# Side-chain replacements in a minibinder for beta-phosphoglucomutase

The starting design is a helical minibinder of 74 residues that lays its second and third helices against beta-phosphoglucomutase from Saccharospirillaceae. The structures are computed, and so is every judgment of better or worse; no affinity has been measured.

Target sequence: MIDFSAYKAAIFDLDGVITDTAPFHFKAWKKLADELGIRFTEEDNEQLKGVDRMESLERLLALGEHRYSDEEKQAMAADKNAYYQQLIEQLTAEDILPGVMPLLDQLAKNSVKLAIASASRNARTILNGLQLTDRFDYIADPTYARSKPAPDIFLYAAYGVKVHPTQCIAFEDSIAGLQAIKDCSMFAVSVGHDDLRRYSDAHVHRLDELLT

Starting binder: MTAEEVKKEILKRLYEVTGDEKEAEKIYKEEFGKSVKFYKKVMEEGDEEFAEIVYKSLLKRLKKFVKKLKEKKQ

Predicted complex (target, then binder):
């Protein structure tokens, strides 16, 4: 189906592609929302997919009526992150999504560089729990990256492995992420819901479909 | 081009559309500032080819943003 030998690097989003951290994010945001008296549902959490922490907080707070100072918002974001960090310590290699390991093996066999393009500052912690850190040549630092759909994090990942973006294939499960990939001229593989297909160059529901 | 020259180019274009230096500075900080810092890093590391890729990405974003601003004024 896809000729991986045509690419010099493969760039992966983390959540929804390598592993599913959405339940951990939901638990952490729900705890904050409950403390603030804000109704926060799983559907609300789905709208935060691919959104950075501070923007996610702003969207959560917009569900309520009270305004908070910048200092209060920083503290809320820090508290959510601290709790989220405790939750993701429970991750193990069993939390790797189907098809990830054989795909990484096949890419490595073809000498394809492997990189992570995640908006999460917790990407290394997650990869450590999954026992995958040594499988990736580079983990892009989101510090200087604007949020998806800006292409920043994918450009930084490509820079980290020293590969021109047009020689990269990238994997995403969000519209914003797929738009970021296309904005920097990479080949986009969407993973998940069929609605993602129109934003990508190839689509699968799960990564193991690429191996058949 | 230096990162400072790239910044000046972006601010000039934003000012031409907005007519307001404070608004242009705000947009720069919010939409371009991080990316120009990355451009600076790539240039300082001597990777002029990759710096050109980042610069072209910045110009593409600027063009799109300017178009959006002009549509709001109409």
């Amino acid at each position: 189906m896809i000729d991986f030998s045509a690419y010099k690097a493969a760039i992966f989003d983390l959540d929804g592609v390598i592993t599913d951290t959405a339940p951990f994010h939901f638990k952490a945001w729900k705890k904050l929302a409950d403390e603030l008296g804000i109704r926060f549902t799983e559907e609300d959490n789905e709208q935060l997919k691919g959104v950075d922490r501070m923007e996610s907080l702003e969207r959560l707070l917009a569900l309520g009526e009270h305004r908070y100072s910048d200092e209060e918002k920083q503290a809320m974001a820090a508290d959510k992150n601290a709790y989220y960090q405790q939750l993701i310590e429970q991750l193990t290699a069993e939390d790797i999504l189907p098809g990830v390991m054989p795909l990484l093996d096949q890419l490595a066999k073809n000498s394809v560089k492997l990189a992570i393009a995640s908006a999460s500052r917790n990407a290394r912690t997650i990869l450590n729990g999954l026992q995958l850190t040594d499988r990736f040549d580079y983990i892009a630092d989101p510090t200087y990256a604007r949020s998806k759909p800006a292409p920043d994090i994918f450009l930084y990942a490509a820079y980290g492995v020293k590969v021109h973006p047009t020689q990269c294939i990238a994997f995403e499960d969000s519209i914003a992420g797929l738009q970021a990939i296309k904005d920097c001229s990479m080949f986009a593989v969407s993973v998940g819901h069929d609605d993602l297909r129109r934003y990508s160059d190839a689509h699968v529901h799960r990564l193991d479909e690429l191996l058949t | 081009m230096t990162a400072e020259e790239v910044k000046k180019e972006i601010l000039k274009r934003l000012y031409e559309v907005t007519g307001d230096e404070k608004e242009a500075e705000k947009i720069y900080k919010e939409e371009f500032g991080k990316s120009v810092k990355f451009y600076k890093k790539v240039m300082e590391e001597g990777d002029e080819e990759f710096a050109e890729i980042v610069y072209k990405s910045l110009l593409k974003r600027l063009k799109k943003f300017v178009k959006k601003l002009k549509e709001k004024k109409q």

At one end of the interface, the binder's E31 forms a salt bridge with target R146, its K34 lies against Y144 and R146, and its S35 hydrogen-bonds to D152. Farther along, binder residues F38, V42, E45, D47 and F50 gather around target Y159, with F38 also reaching Y156 and F50 reaching A158. From helix 3, I53 rests against the target's H164 and P165, K60 pairs with its D183, and R61 sits near the like charge of its R146.

Each mutant is built on the best design so far, which we call the template. Replacements are always in the binder.

## K34->F and L62->V

Engineered into the starting design, K34->F and L62->V together tighten predicted binding. In helix 2, the lysine lay against the target's Y144 and R146, whereas the phenylalanine keeps only Y144, a reasonable partner for an aromatic ring. Position 62, in helix 3, has no lasting contact with the target as either leucine or valine.

Elsewhere, binder R61 gains a salt bridge to target D152, and binder S57 a hydrogen bond to the backbone of target D183. This mutant alone cannot tell us which replacement matters, and both go into the template.

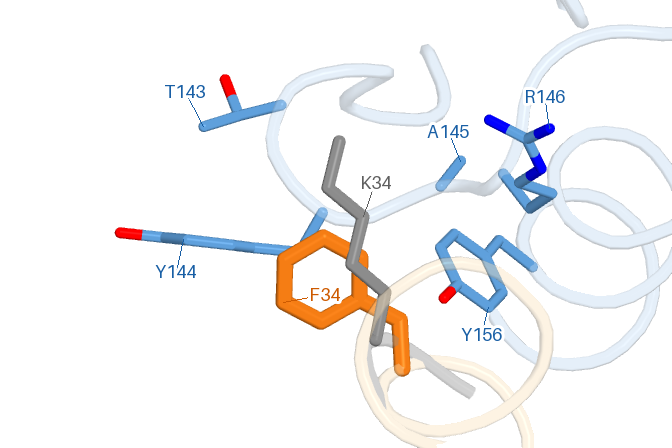
K34->F beside target Y144 and R146, with the old side chain in gray, the new one in orange and the target's residues in blue. Here and below, any dashes link polar atoms that lie close in one sampled model; the text follows the consensus of the predictions, so the two can differ.

## V42->L

The computed result for V42->L is much weaker binding. Both side chains touch target Y159 from helix 2, but leucine reaches farther. New contacts appear, including binder K41 against Y159, while the hydrogen bond from binder S35 to target D152 disappears. Perhaps the larger residue shifts the helix at the expense of that bond. We keep V42.

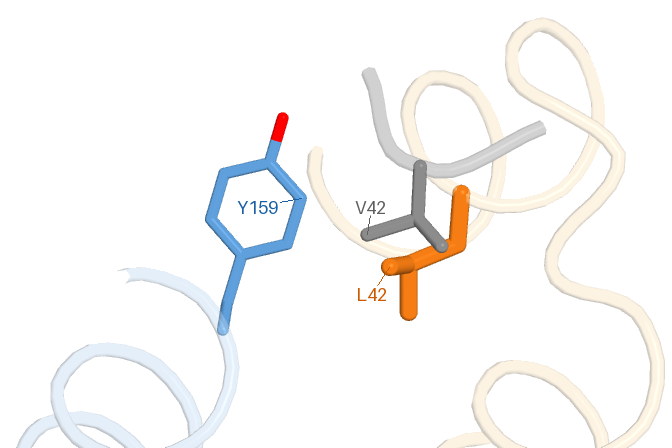
V42->L next to target Y159.

## F34->K

With F34->K in place, the binder is predicted to outperform the template. The restored lysine lies along target Y144, as the ring did, and also reaches A145, so its flexible chain may suit this loop better. The gain comes even though binder E49 and F50 lose touch with target H164, and S57 gives up its bond to target D183.

This mutant becomes the template, and it differs from the start only by L62->V. The earlier improvement therefore seems to belong to V62, although no direct contact explains it.

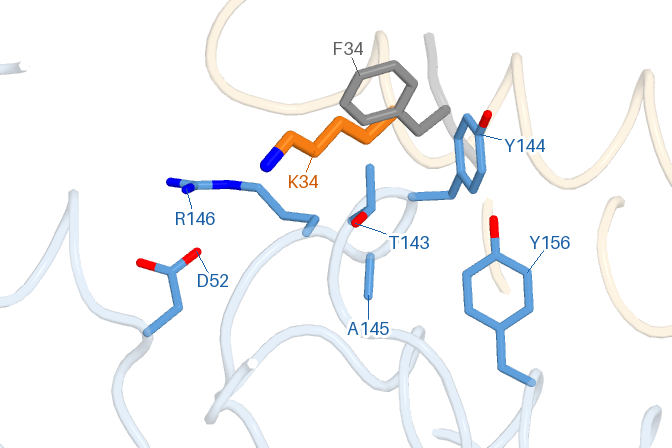
F34->K beside target Y144, A145 and R146.

## E31->R

When E31->R is introduced, modelled binding is greatly weakened. The glutamate in helix 2 formed a salt bridge with target R146, and the arginine is left with a hydrogen bond through its own backbone. Binder K34 also loses target A145, and binder R61 loses A150. Exchanging an attractive charge pair for two positive side chains is the likely cost, and E31 stays.

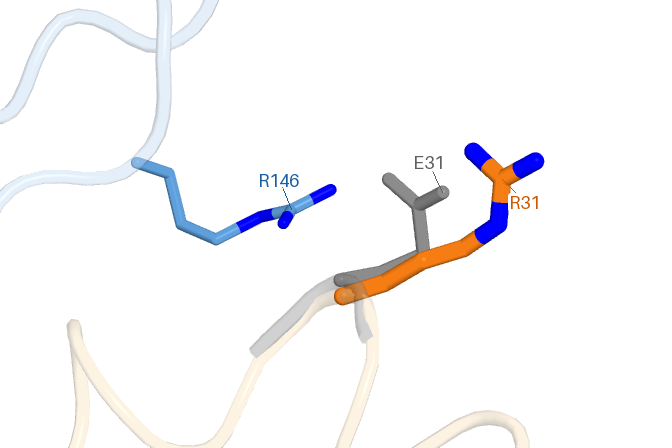
E31->R near target R146.

## E30->K and F38->L

The pair E30->K and F38->L makes the binder bind better in the prediction. Both are in helix 2, where position 30 only grazes target R146 with either charge. F38 lay against the target's L155, Y156 and Y159, while the smaller leucine sits against D152 and Y156. Binder K41 now reaches target Y144, and K34 moves from Y144 to R146.

Leucine may let the helix settle more comfortably, but we cannot separate its effect from that of K30. Both are carried forward.

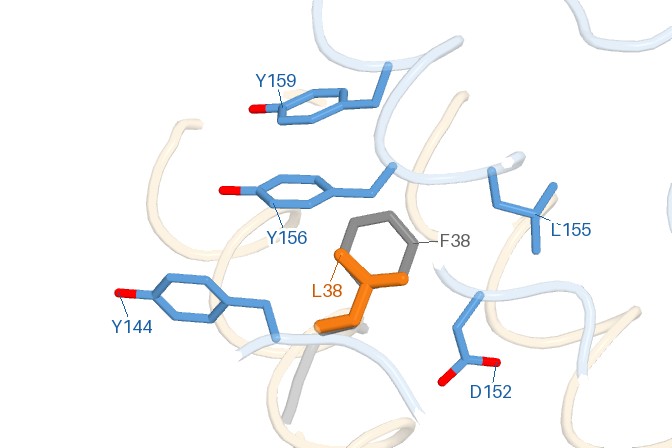
F38->L among target D152, L155, Y156 and Y159.

## F50->Y and R61->Y

After F50->Y and R61->Y, the binder is expected to hold the target more loosely than the template does. Both lie in helix 3. F50 nestled among target L155, A158, Y159 and P165; tyrosine adds hydrogen bonds to the backbone of L155 and Y159 but loses A158. Y61 gives up the arginine's contact with target A150 and its salt bridge to D152, instead touching R146 and P151 and hydrogen-bonding to D183.

Binder E31 also loses its salt bridge to R146, which now bonds to binder S35. The new hydrogen bonds apparently do not make up for the lost charge pairs, though either replacement could be responsible. Neither is kept.

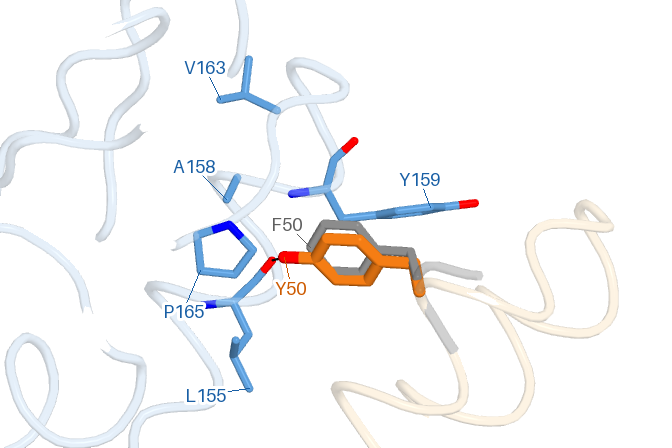
F50->Y with target L155, A158, Y159 and P165.

## E31->A and L38->K

Built into the template, E31->A and L38->K loosen predicted binding sharply. The complex cannot be placed reliably, so there are no new contacts to read. Alanine cannot make the salt bridge to target R146, and lysine brings a charge to where leucine lay against target D152 and Y156. Either could hurt, and the template is unchanged.

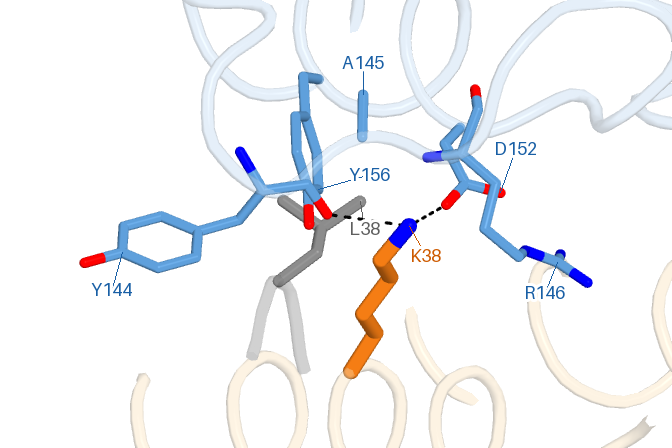
L38->K with target Y144, R146, D152 and Y156.

## S35->G and L38->R

For S35->G with L38->R, the calculation gives far weaker binding. The binder adopts a different pose, in which glycine has no lasting contact to replace the serine's hydrogen bond to target D152. R38 leaves the leucine's site on D152 and Y156 for target Y144 and R146, close to a like charge. The missing hydroxyl, glycine's low helix propensity and charge repulsion may all contribute. We keep S35 and L38.

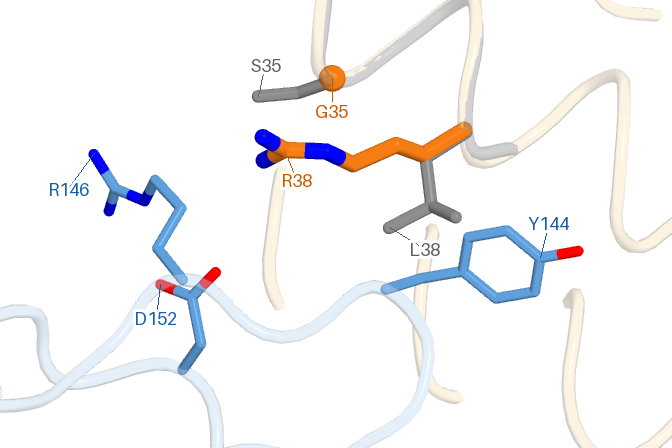
L38->R and S35->G near target Y144, R146 and D152, with the old binder laid onto the new pose.

## V54->A and K64->Y

Carrying V54->A and K64->Y, the binder falls far below the template in predicted binding. No dependable pose emerges. In the template, these helix 3 positions hardly engage the target: V54 just brushes its L155, and K64 has no consistent partner. The contacts do not explain a loss this large, and both replacements are dropped.

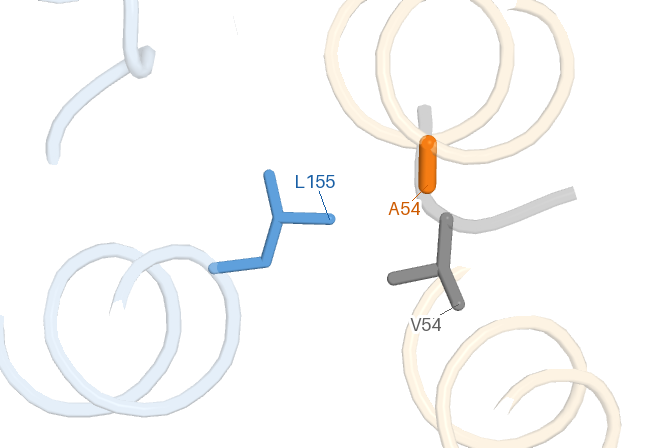
V54->A near target L155.

## V42->P

When V42->P goes into the template, computed binding is severely weakened. Proline still touches target Y159, but binder K41 moves from target Y144 to Y159, and binder E45 gains a salt bridge to target K162. Proline lacks the amide hydrogen a helix needs, so distortion of helix 2 is a plausible cause. As with leucine, merely touching Y159 is not enough, and valine stays.

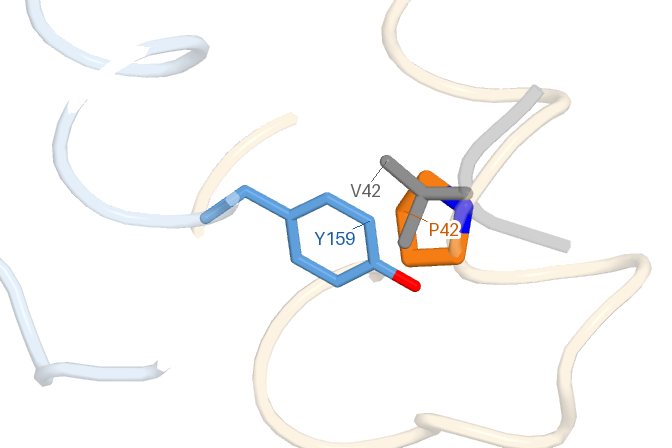
V42->P next to target Y159.

## K41->R and V54->M

K41->R with V54->M leaves predicted binding about where it was. In helix 2, arginine lies against target Y144 and Y156 just as lysine did, and both offer a long chain to those rings. In helix 3, methionine makes fuller contact with target L155 than valine did, but binder F50 loses that same residue. One contact may simply be traded for another, and we keep the existing template.

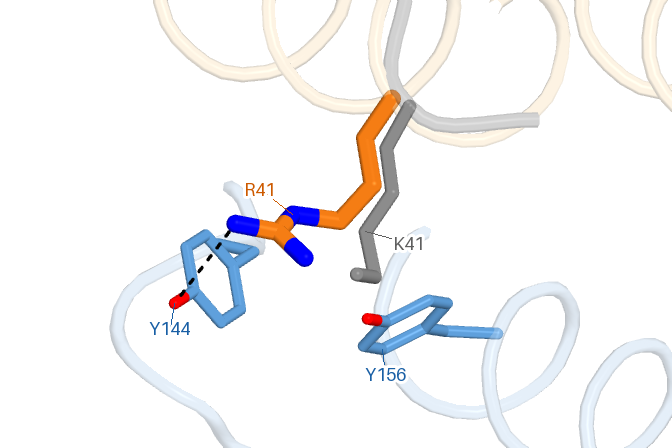
K41->R with target Y144 and Y156.

## E31->D and E45->L

After E31->D and E45->L, the modelled hold on the target is much looser than the template's. Aspartate preserves the salt bridge to target R146 and adds a hydrogen bond through its own backbone. At the other end of helix 2, leucine still lies against target Y159 but cannot make the glutamate's hydrogen bond.

That lost bond is a natural suspect, yet the shorter acid at 31 could also strain the fit. Neither replacement is retained.

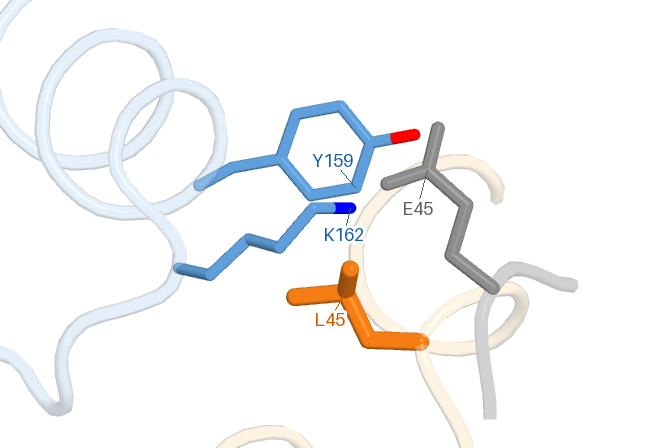
E45->L near target Y159 and K162, with the old binder laid onto the new pose.

## S35->F and L38->M

Introduced together, S35->F and L38->M greatly loosen the predicted interaction. Phenylalanine lies against target D152 and L155, putting a bulky nonpolar ring where a hydroxyl bonded to the aspartate. Methionine keeps the leucine's partners, D152 and Y156. Binder K60 gains a salt bridge to target D183, but F50 loses target L155 and R61 loses A150.

Crowding D152 while removing its hydrogen bond seems the likelier problem, although methionine is not tested alone. The template stands.

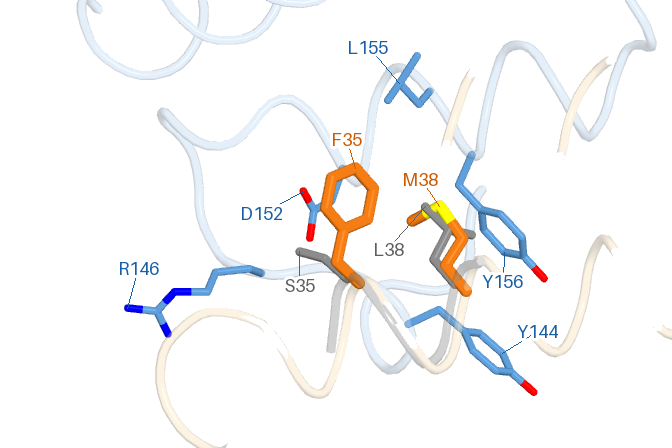
L38->M and S35->F with target D152, L155 and Y156.

## F50->V

Computed for F50->V alone, binding is much weaker. The phenylalanine ring spanned target L155, A158, Y159 and P165, and with valine there is no trustworthy pose. Valine is hydrophobic too, but probably too short to fill this patch. F50 stays.

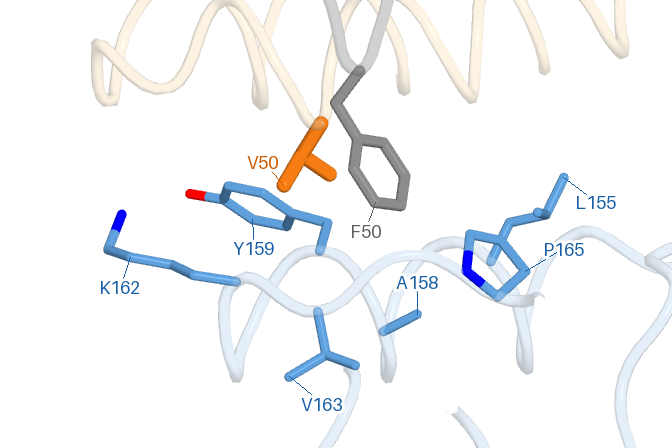
F50->V among target L155, A158, Y159 and P165.

## K30->M and L38->I

With K30->M and L38->I, the binder is predicted to underperform the template by a wide margin. Position 30 still only skims target R146. Isoleucine keeps target D152 but exchanges Y156 for Y144, while binder K41 loses Y144. Branching nearer the backbone may make isoleucine a poorer fit than leucine, though M30 could share the blame. Neither is adopted.

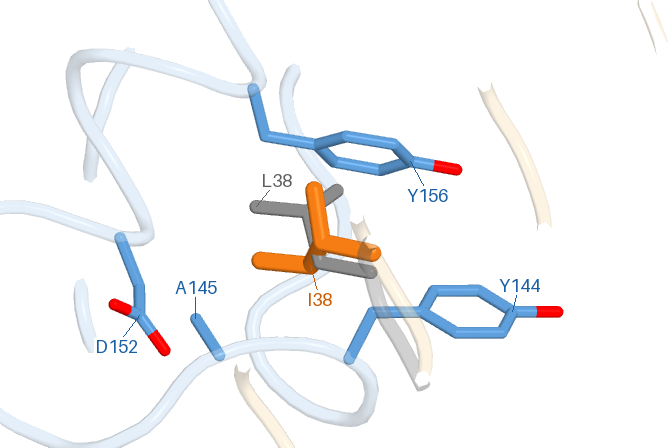
L38->I with target Y144, D152 and Y156.

## The resulting design

The best design carries E30->K, F38->L and L62->V. Its predicted binding is far better than that of the start, and its interface is modelled with confidence.

Final binder: MTAEEVKKEILKRLYEVTGDEKEAEKIYKKEFGKSVKLYKKVMEEGDEEFAEIVYKSLLKRVKKFVKKLKEKKQ

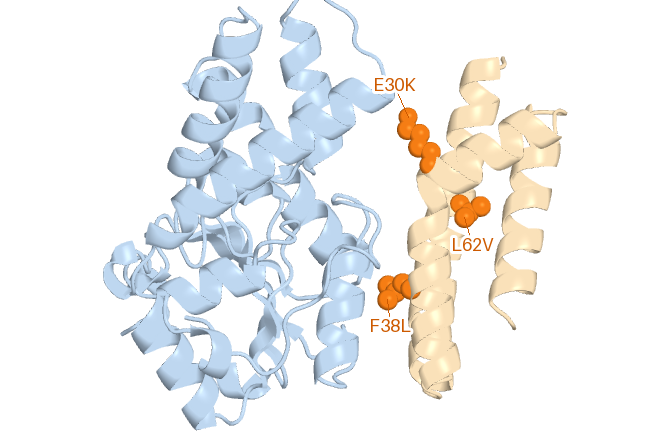
The whole final complex, with the target in pale blue, the binder in pale orange and the side chains that differ from the start as orange spheres.

## What this target wants from a binder

The predictions favor a hydrophobic center with polar contacts around it. The binder's F50 supplies a large nonpolar ring for the target's L155, A158, Y159 and P165, a compact V42 meets Y159, and L38 sits against D152 and Y156. Long basic side chains suit binder positions 34 and 41, along the target's loop from Y144 to R146.

The favored polar arrangement has binder E31 pairing with target R146, S35 and R61 both engaging target D152, and E45 hydrogen-bonding to target Y159. Support for the last three comes from paired replacements and is less certain. V62 is favored without any steady contact, and K30 only in company with L38.

The predictions argue against a positive charge at 31, leucine or proline at 42, and a small side chain at 50. More tentatively, avoid a basic residue or isoleucine at 38, and glycine or a bulky ring at 35. New contacts alone are a poor guide, since several mutants gain them and are still predicted to bind worse.